# Side-chain replacements in a nanobody against a Micrococcus endonuclease domain-containing protein

The starting nanobody covered a mixed acidic and aromatic surface of its target, an endonuclease domain-containing protein from Micrococcus, where a loop meets a strand and a helix. All structures and binding outcomes below are computational predictions, and none was measured experimentally.

Target sequence: MRTARAVLERMRVGADSPYETFLRLALVDAGLPEPHLQARPRAEEWDCPEVDLYVAEADVALQYDGESHLTPERQAADARRDAWLLARGCPTLRVNRLDHREGYRRVIGLVRDRLEQTDGPGGP

Starting nanobody, numbered sequentially along the chain: EVQLVESGGGLVEAGGSLRLSCVASGLTSRLYTMAWFRQVPGQEREFVSHIIWRNGYTYYADSVKGRFTISRDNAKNAMYLQMNELKPDDTAVYYCAAARVARRDRTGPSSYDFWGQGTQVTVSS

The two are predicted to dock like this:
């Protein structure tokens, strides 16, 4: 039995628990660097927030946004976290259930594009 | 051409400390990743630690986590490995490695484009 199928079976049991595993495996299967789980992208700073997944080579955070009824307090906290990281050059990609249904194509593409950024249009 | 030069190896008693340095020269652009590997004769190179140059993010092999600390100095294009609580099992030739592009497998030697000559670390009991 393949790892992806085992993960899919576990997702049927838990509502949002296995989504980070699916996202991690989708990135790895697409040839991207394995993301760090529950990571602090700027761990040397004591107030660095924790993110669900972090692709260090791309310096990008991935957060699953699976709740359909976010409170204003949660939205404000999410915005503060995202802004804190963005100020340090680390954008946050919000990942949802539609991304899961589409095999994470949007997320994979954005991470791959960021990994390939080195120079402007005239670069090698 | 990119050159990596290791230094800081030597003989140390178990429980002691050493600090390895790797200086990169010949760079025209920033490196994505630098890493330490080690090798015992007759064995494959073993991943020790890496650091992502863009942001300083670090990762360690389980066997050295908590005892070794990788760091960098962007101004000097230098990477360091502070090795504490050394054990006889840490005896090896330590290699500095670097990559200009992000690769799928950060822990595999094939993911690195440039290698230093190696520096011997010997831990006596």
């Amino acid at each position: 039995m393949r790892t992806a199928r085992a993960v899919l079976e576990r997702m049927r049991v838990g509502a949002d628990s296995p989504y980070e595993t699916f996202l991690r495996l989708a990135l790895v299967d697409a040839g991207l660097p394995e993301p760090h789980l529950q990571a602090r992208p700027r761990a040397e700073e004591w107030d660095c927030p924790e993110v669900d997944l972090y692709v260090a080579e791309a310096d990008v955070a991935l957060q699953y946004d699976g709740e359909s009824h976010l409170t204003p307090e949660r939205q404000a906290a999410d915005a503060r976290r995202d802004a804190w990281l963005l100020a340090r050059g680390c954008p946050t990609l919000r990942v949802n259930r539609l991304d899961h249904r589409e095999g994470y194509r949007r997320v994979i593409g954005l991470v791959r594009d960021r990994l390939e950024q080195t120079d402007g249009p005239g670069g090698p | 051409e990119v050159q990596l030069v290791e230094s800081g190896g030597g003989l140390v008693e178990a429980g002691g400390s050493l600090r390895l340095s790797c200086v990169a020269s010949g760079l025209t652009s920033r490196l994505y990743t630098m890493a330490w590997f080690r090798q015992v004769p007759g064995q494959e190179r073993e991943f020790v630690s890496h650091i992502i140059w863009r942001n300083g993010y670090t990762y360690y092999a389980d066997s050295v986590k908590g005892r070794f600390t990788i760091s960098r100095d962007n101004a000097k294009n230098a990477m360091y490995l502070q090795m504490n609580e050394l054990k006889p099992d840490d005896t090896a030739v330590y290699y500095c490695a670097a990559a200009r592009v992000a690769r799928r497998d950060r822990t595999g030697p094939s993911s690195y484009d440039f290698w230093g000559q190696g520096t011997q670390v010997t831990v006596s009991s």

CDR2 lay against target His36, Pro41, Tyr54, Ala56 and Glu57, while CDR3 reached target Glu34, His36 and Glu57. Each variant was built on, and compared with, the best design so far, called the template.

## Arg54→Tyr/Tyr59→Gly

Arg54→Tyr/Tyr59→Gly, both in CDR2, gave a predicted loss. No reliable binding pose emerged. Binder Arg54 had made no stable contact, whereas Tyr59 had rested on target His36, an aromatic pairing that glycine cannot supply.

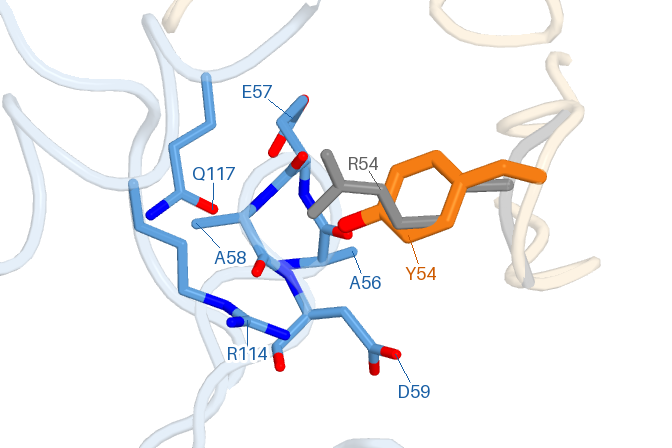
Arg54→Tyr overlaid on the template pose near target Ala56, Glu57 and Asp59, with the old side chain gray, the new one orange and target residues blue. Each close-up shows one of several predicted models, with close polar atoms joined by dashes; the text goes by what most predictions agree on, which may be fewer bonds.

## Arg104→Thr/Arg106→Ala

With Arg104→Thr/Arg106→Ala in CDR3, predicted affinity fell. Binder Arg104 had only grazed the target, but Arg106 had hydrogen-bonded to the backbone of target Glu34, packed against His36 and formed a salt bridge with Glu57. Losing this polar anchor may explain why the variant could not be placed confidently.

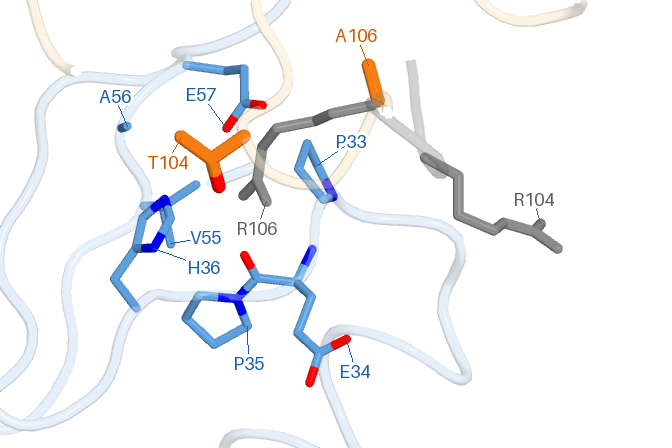
Arg104→Thr/Arg106→Ala overlaid on the template pose beside target Glu34, His36 and Glu57.

## Arg104→Gly/Asp105→Trp

Arg104→Gly/Asp105→Trp produced a large predicted gain and became the template. In a shifted pose, binder Gly104 formed backbone-to-backbone hydrogen bonds with target Leu32 and Glu34, perhaps because having no side chain allowed a close approach. Binder Asp105 had lacked a steady partner, whereas Trp105 laid its broad ring against target Arg24, Leu25, Val28 and Glu34. Binder Arg106 also moved its salt bridge from target Glu57 to Glu34. The replacements' separate contributions were unresolved.

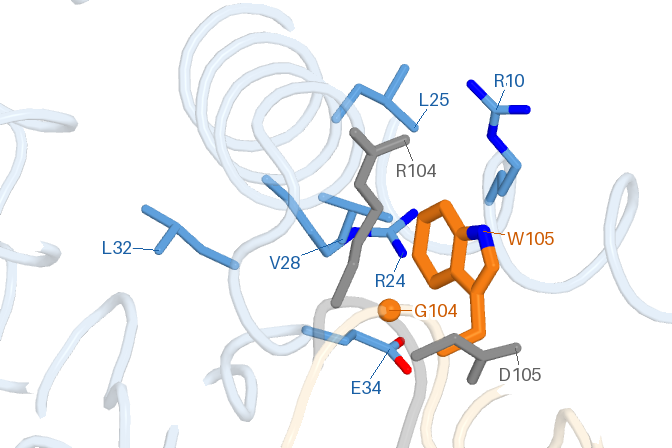
Arg104→Gly/Asp105→Trp, with the old binder overlaid on the new pose near target Arg24, Leu25, Val28, Leu32 and Glu34.

## His50→Tyr/Ala102→Arg

His50→Tyr/Ala102→Arg was predicted to be very harmful. In the template, His50 of CDR2 hydrogen-bonded to target His36, and Ala102 of CDR3 sat against target Pro33 and Glu57. The variant had no dependable pose, possibly because a long, charged arginine fitted poorly beside the proline.

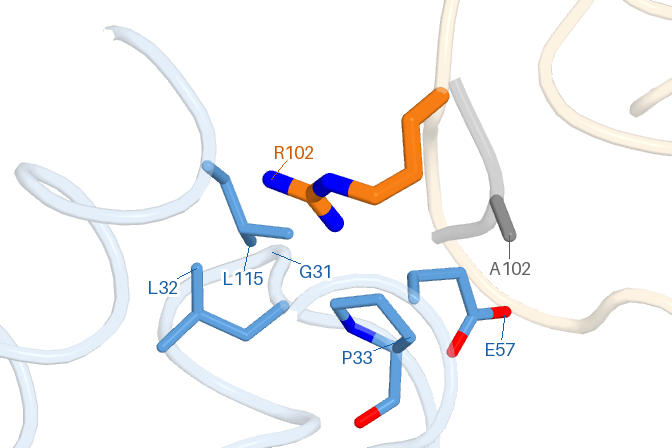
Ala102→Arg near target Pro33, Glu57 and Leu115.

## Tyr57→Thr/Gly104→Asp

Tyr57→Thr/Gly104→Asp was expected to reduce affinity sharply. No convincing complex was modelled. Threonine is probably too small to replace binder Tyr57 across target His36, Pro41, Tyr54 and Ala56. Aspartate, meanwhile, added bulk and negative charge where Gly104 had paired with the backbone of target Leu32 and Glu34.

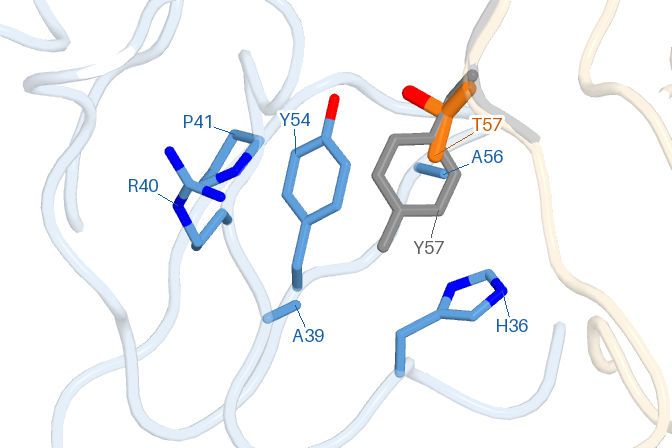
Tyr57→Thr overlaid on the template pose near target His36, Pro41, Tyr54 and Ala56.

## Arg54→Ile/Trp105→Asp

Arg54→Ile/Trp105→Asp brought a large predicted loss. Binder position 54 traded a salt bridge with target Asp119, present in this template, for packing on Ala58. The tryptophan's contacts vanished, and a shifted pose left binder Asp105 near the like charge of target Glu44. Binder Gly104 also lost its backbone pairing.

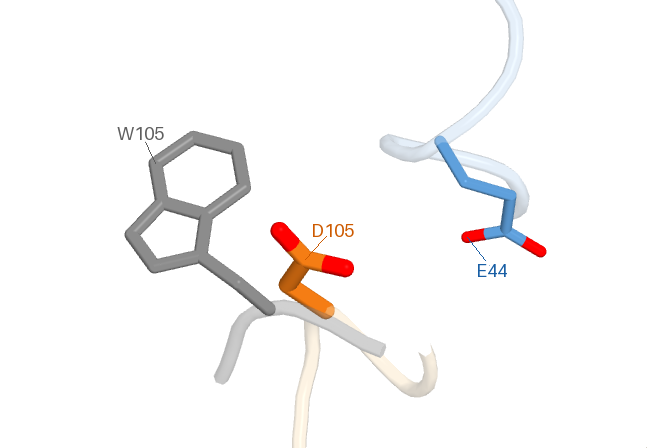
Trp105→Asp near target Glu44, with the old binder overlaid on the new pose.

## Asn55→Asp/Tyr57→Gly

After Asn55→Asp/Tyr57→Gly, predicted affinity dropped steeply. The pose became uncertain. Binder Asn55 had hydrogen-bonded to the backbone of target Ala56, and aspartate lacks its donor group. Glycine removed the ring covering target His36, Pro41, Tyr54 and Ala56, again suggesting that binder position 57 needed a large side chain.

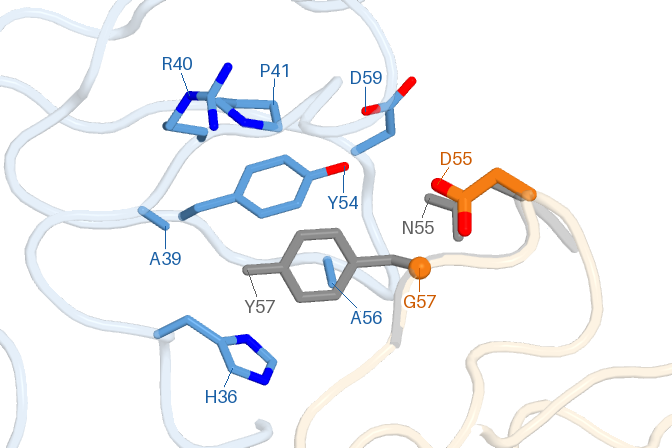
Asn55→Asp/Tyr57→Gly overlaid on the template pose near target His36, Pro41, Tyr54, Ala56 and Asp59.

## His50→Tyr/Thr107→Ile

His50→Tyr/Thr107→Ile was predicted to be harmful. Binder Tyr50 kept a hydrogen bond to target His36 and added packing, while position 107 stayed out of steady contact. The cost may have arisen indirectly, since binder Arg106 lost its salt bridge with target Glu34 and binder Arg54 approached the positive charge of target Arg114.

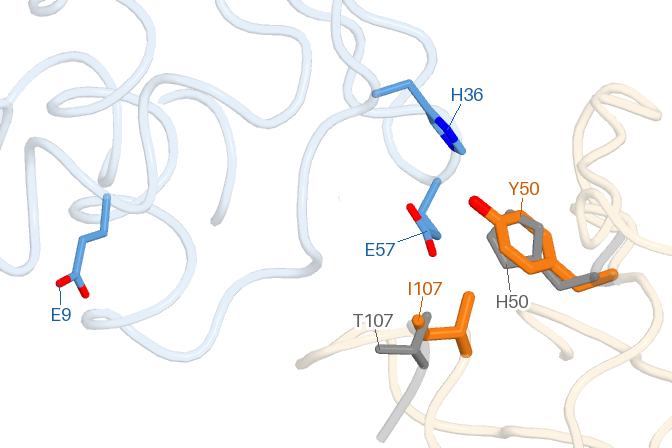
His50→Tyr/Thr107→Ile with target Glu9, His36 and Glu57.

## Thr33→Ile/Trp105→Asp

For Thr33→Ile/Trp105→Asp, the predicted loss was large. No trustworthy pose remained. Thr33 of CDR1 had merely brushed target Glu57, so the likelier cause was removing the tryptophan from target Arg24, Leu25, Val28 and Glu34, a largely nonpolar surface ill suited to aspartate.

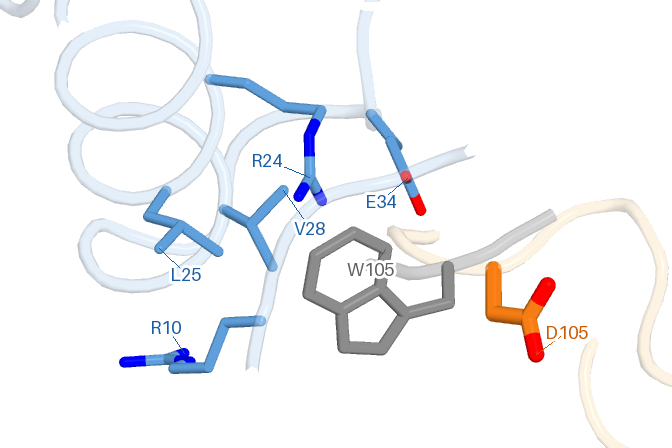
Trp105→Asp beside target Arg24, Leu25, Val28 and Glu34.

## Leu31→Glu/Arg106→Gly

Leu31→Glu/Arg106→Gly was expected to reduce affinity. Binder Arg106 had engaged target Glu34, Pro35 and His36 through hydrogen bonds, with a salt bridge to Glu34. Gly106 held none of these, and the nanobody adopted a different pose. In CDR1, Glu31 only skimmed target Thr118, where Leu31 had had no stable partner.

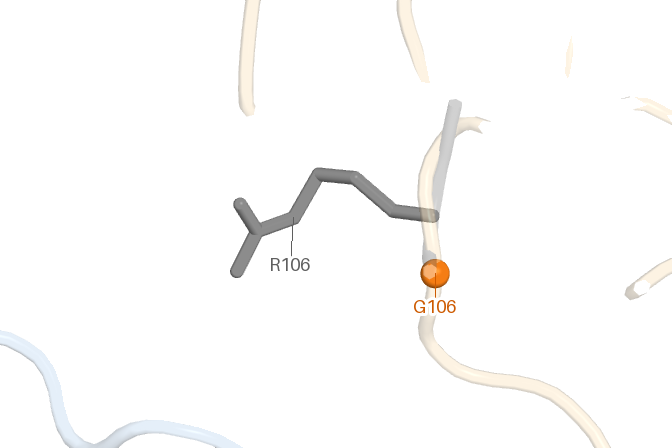
Arg106→Gly, with the old binder overlaid on the new pose and no target residue close enough to draw.

## Tyr32→Trp/Arg103→Leu

Tyr32→Trp/Arg103→Leu lowered predicted affinity greatly. Binder Tyr32 had made no lasting contact, and Arg103 had only lightly touched target Gly31, Leu32 and Pro33. These sparse contacts did not explain why the variant lacked a reliable pose.

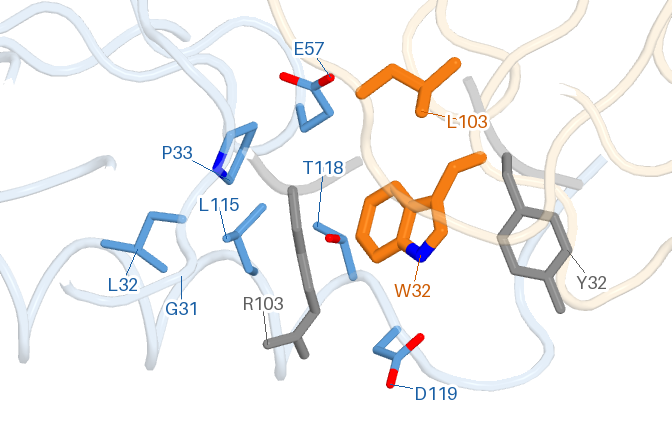
Tyr32→Trp/Arg103→Leu near target Gly31, Leu32, Pro33, Glu57 and Leu115.

## Val101→Pro/Gly108→Arg

With Val101→Pro/Gly108→Arg, predicted affinity rose, and the variant became the template. Neither CDR3 position contacted the target steadily before or after, so contacts offered no explanation. Introducing proline and removing glycine both restrict a backbone, which may have steadied the loop.

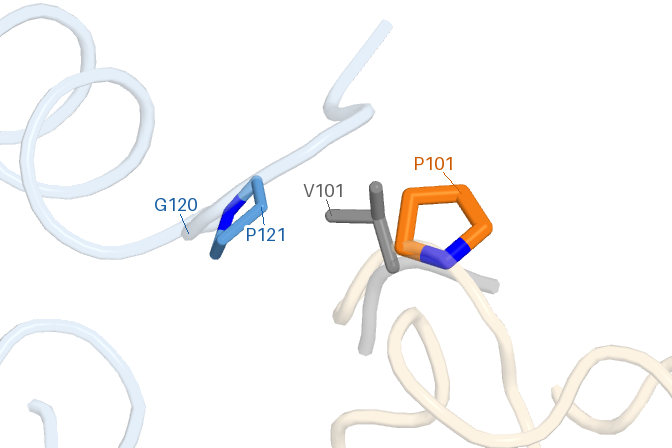
Val101→Pro with target Gly120 and Pro121.

## Tyr59→Phe/Ala102→Ile

Tyr59→Phe/Ala102→Ile was predicted to be helpful and was carried forward. Binder Phe59 still packed on target His36, suggesting that the hydroxyl was dispensable. Binder Ile102 kept a nonpolar contact with target Pro33 but left Glu57. CDR1 may also have contributed: Leu31 now packed on target Pro124, and Tyr32 packed on target Glu57 and hydrogen-bonded to the Leu115 backbone. Binder Asn55, however, lost its bond to target Ala56.

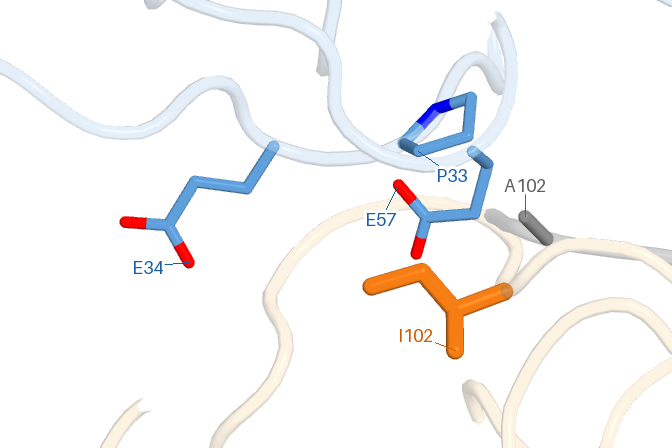
Ala102→Ile beside target Pro33, Glu34 and Glu57.

## Arg30→Phe/Arg106→Gln

Arg30→Phe/Arg106→Gln led to a large predicted loss. Binder Gln106 still hydrogen-bonded to target His36 and the Glu34 backbone but, being neutral, formed no salt bridge. Binder Phe30 lacked the faint contact that Arg30 had made with target Pro121. The pose shifted, and binder Leu31 and Tyr32 lost packing on target Pro124, Glu57 and Leu115.

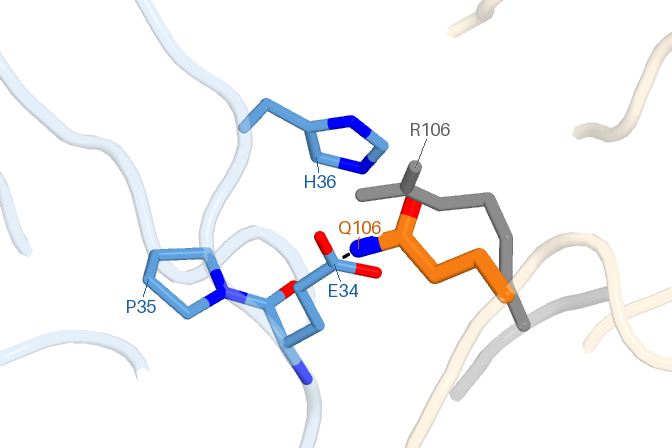
Arg106→Gln beside target Glu34, Pro35 and His36.

## Ile52→Met/Arg106→His

Ile52→Met/Arg106→His was expected to reduce affinity. Binder Met52 packed on target Ala56 and Glu57 just as isoleucine had. The shorter, mostly neutral His106 hydrogen-bonded to target Glu34 and packed on Glu34 and His36, but lost the salt bridge and the bonds to Pro35 and His36, which plausibly explains the decline.

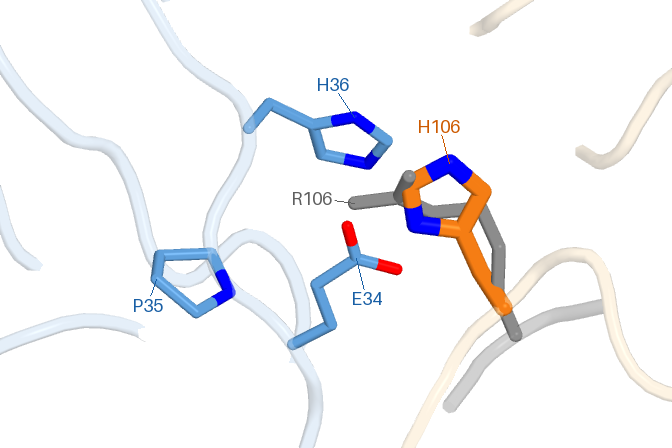
Arg106→His beside target Glu34, Pro35 and His36.

## The final design and the target's preferences

The best design combined Arg104→Gly/Asp105→Trp, Val101→Pro/Gly108→Arg and Tyr59→Phe/Ala102→Ile. It showed a large predicted gain over the start and a confidently modelled interface.

Final nanobody: EVQLVESGGGLVEAGGSLRLSCVASGLTSRLYTMAWFRQVPGQEREFVSHIIWRNGYTFYADSVKGRFTISRDNAKNAMYLQMNELKPDDTAVYYCAAARPIRGWRTRPSSYDFWGQGTQVTVSS

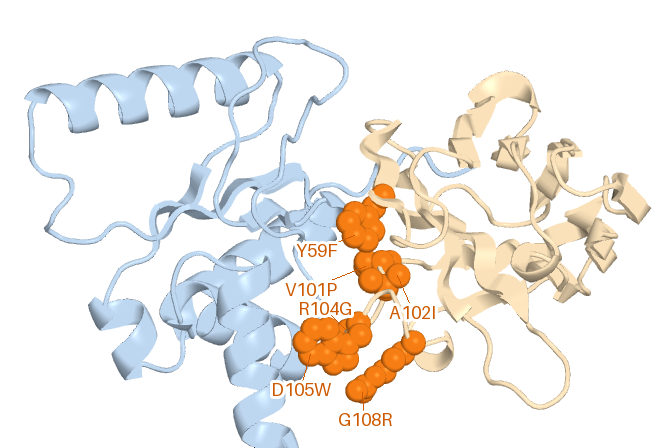
The final complex, with the target pale blue, the binder pale orange and side chains differing from the start as orange spheres.

Because replacements came in pairs, preferences at single positions remain inferences. The predictions favored a CDR3 core of glycine at 104 to pair with the backbone of target Leu32 and Glu34, tryptophan at 105 to cover target Arg24, Leu25 and Val28, and arginine at 106 to engage target Glu34, Pro35 and His36. Nearby, they favored a nonpolar residue at binder position 102 against target Pro33, and Pro101 together with Arg108.

In CDR2, they favored a large aromatic ring at 57 over target His36, Pro41, Tyr54 and Ala56, with phenylalanine at 59 and histidine at 50 beside target His36. In CDR1, Tyr32 supported the final interface at target Glu57 and Leu115. The predictions argued against aspartate at binder positions 104 and 105, arginine at 102, small residues at 57, glycine at 59, and giving up the long, positive side chain at 106.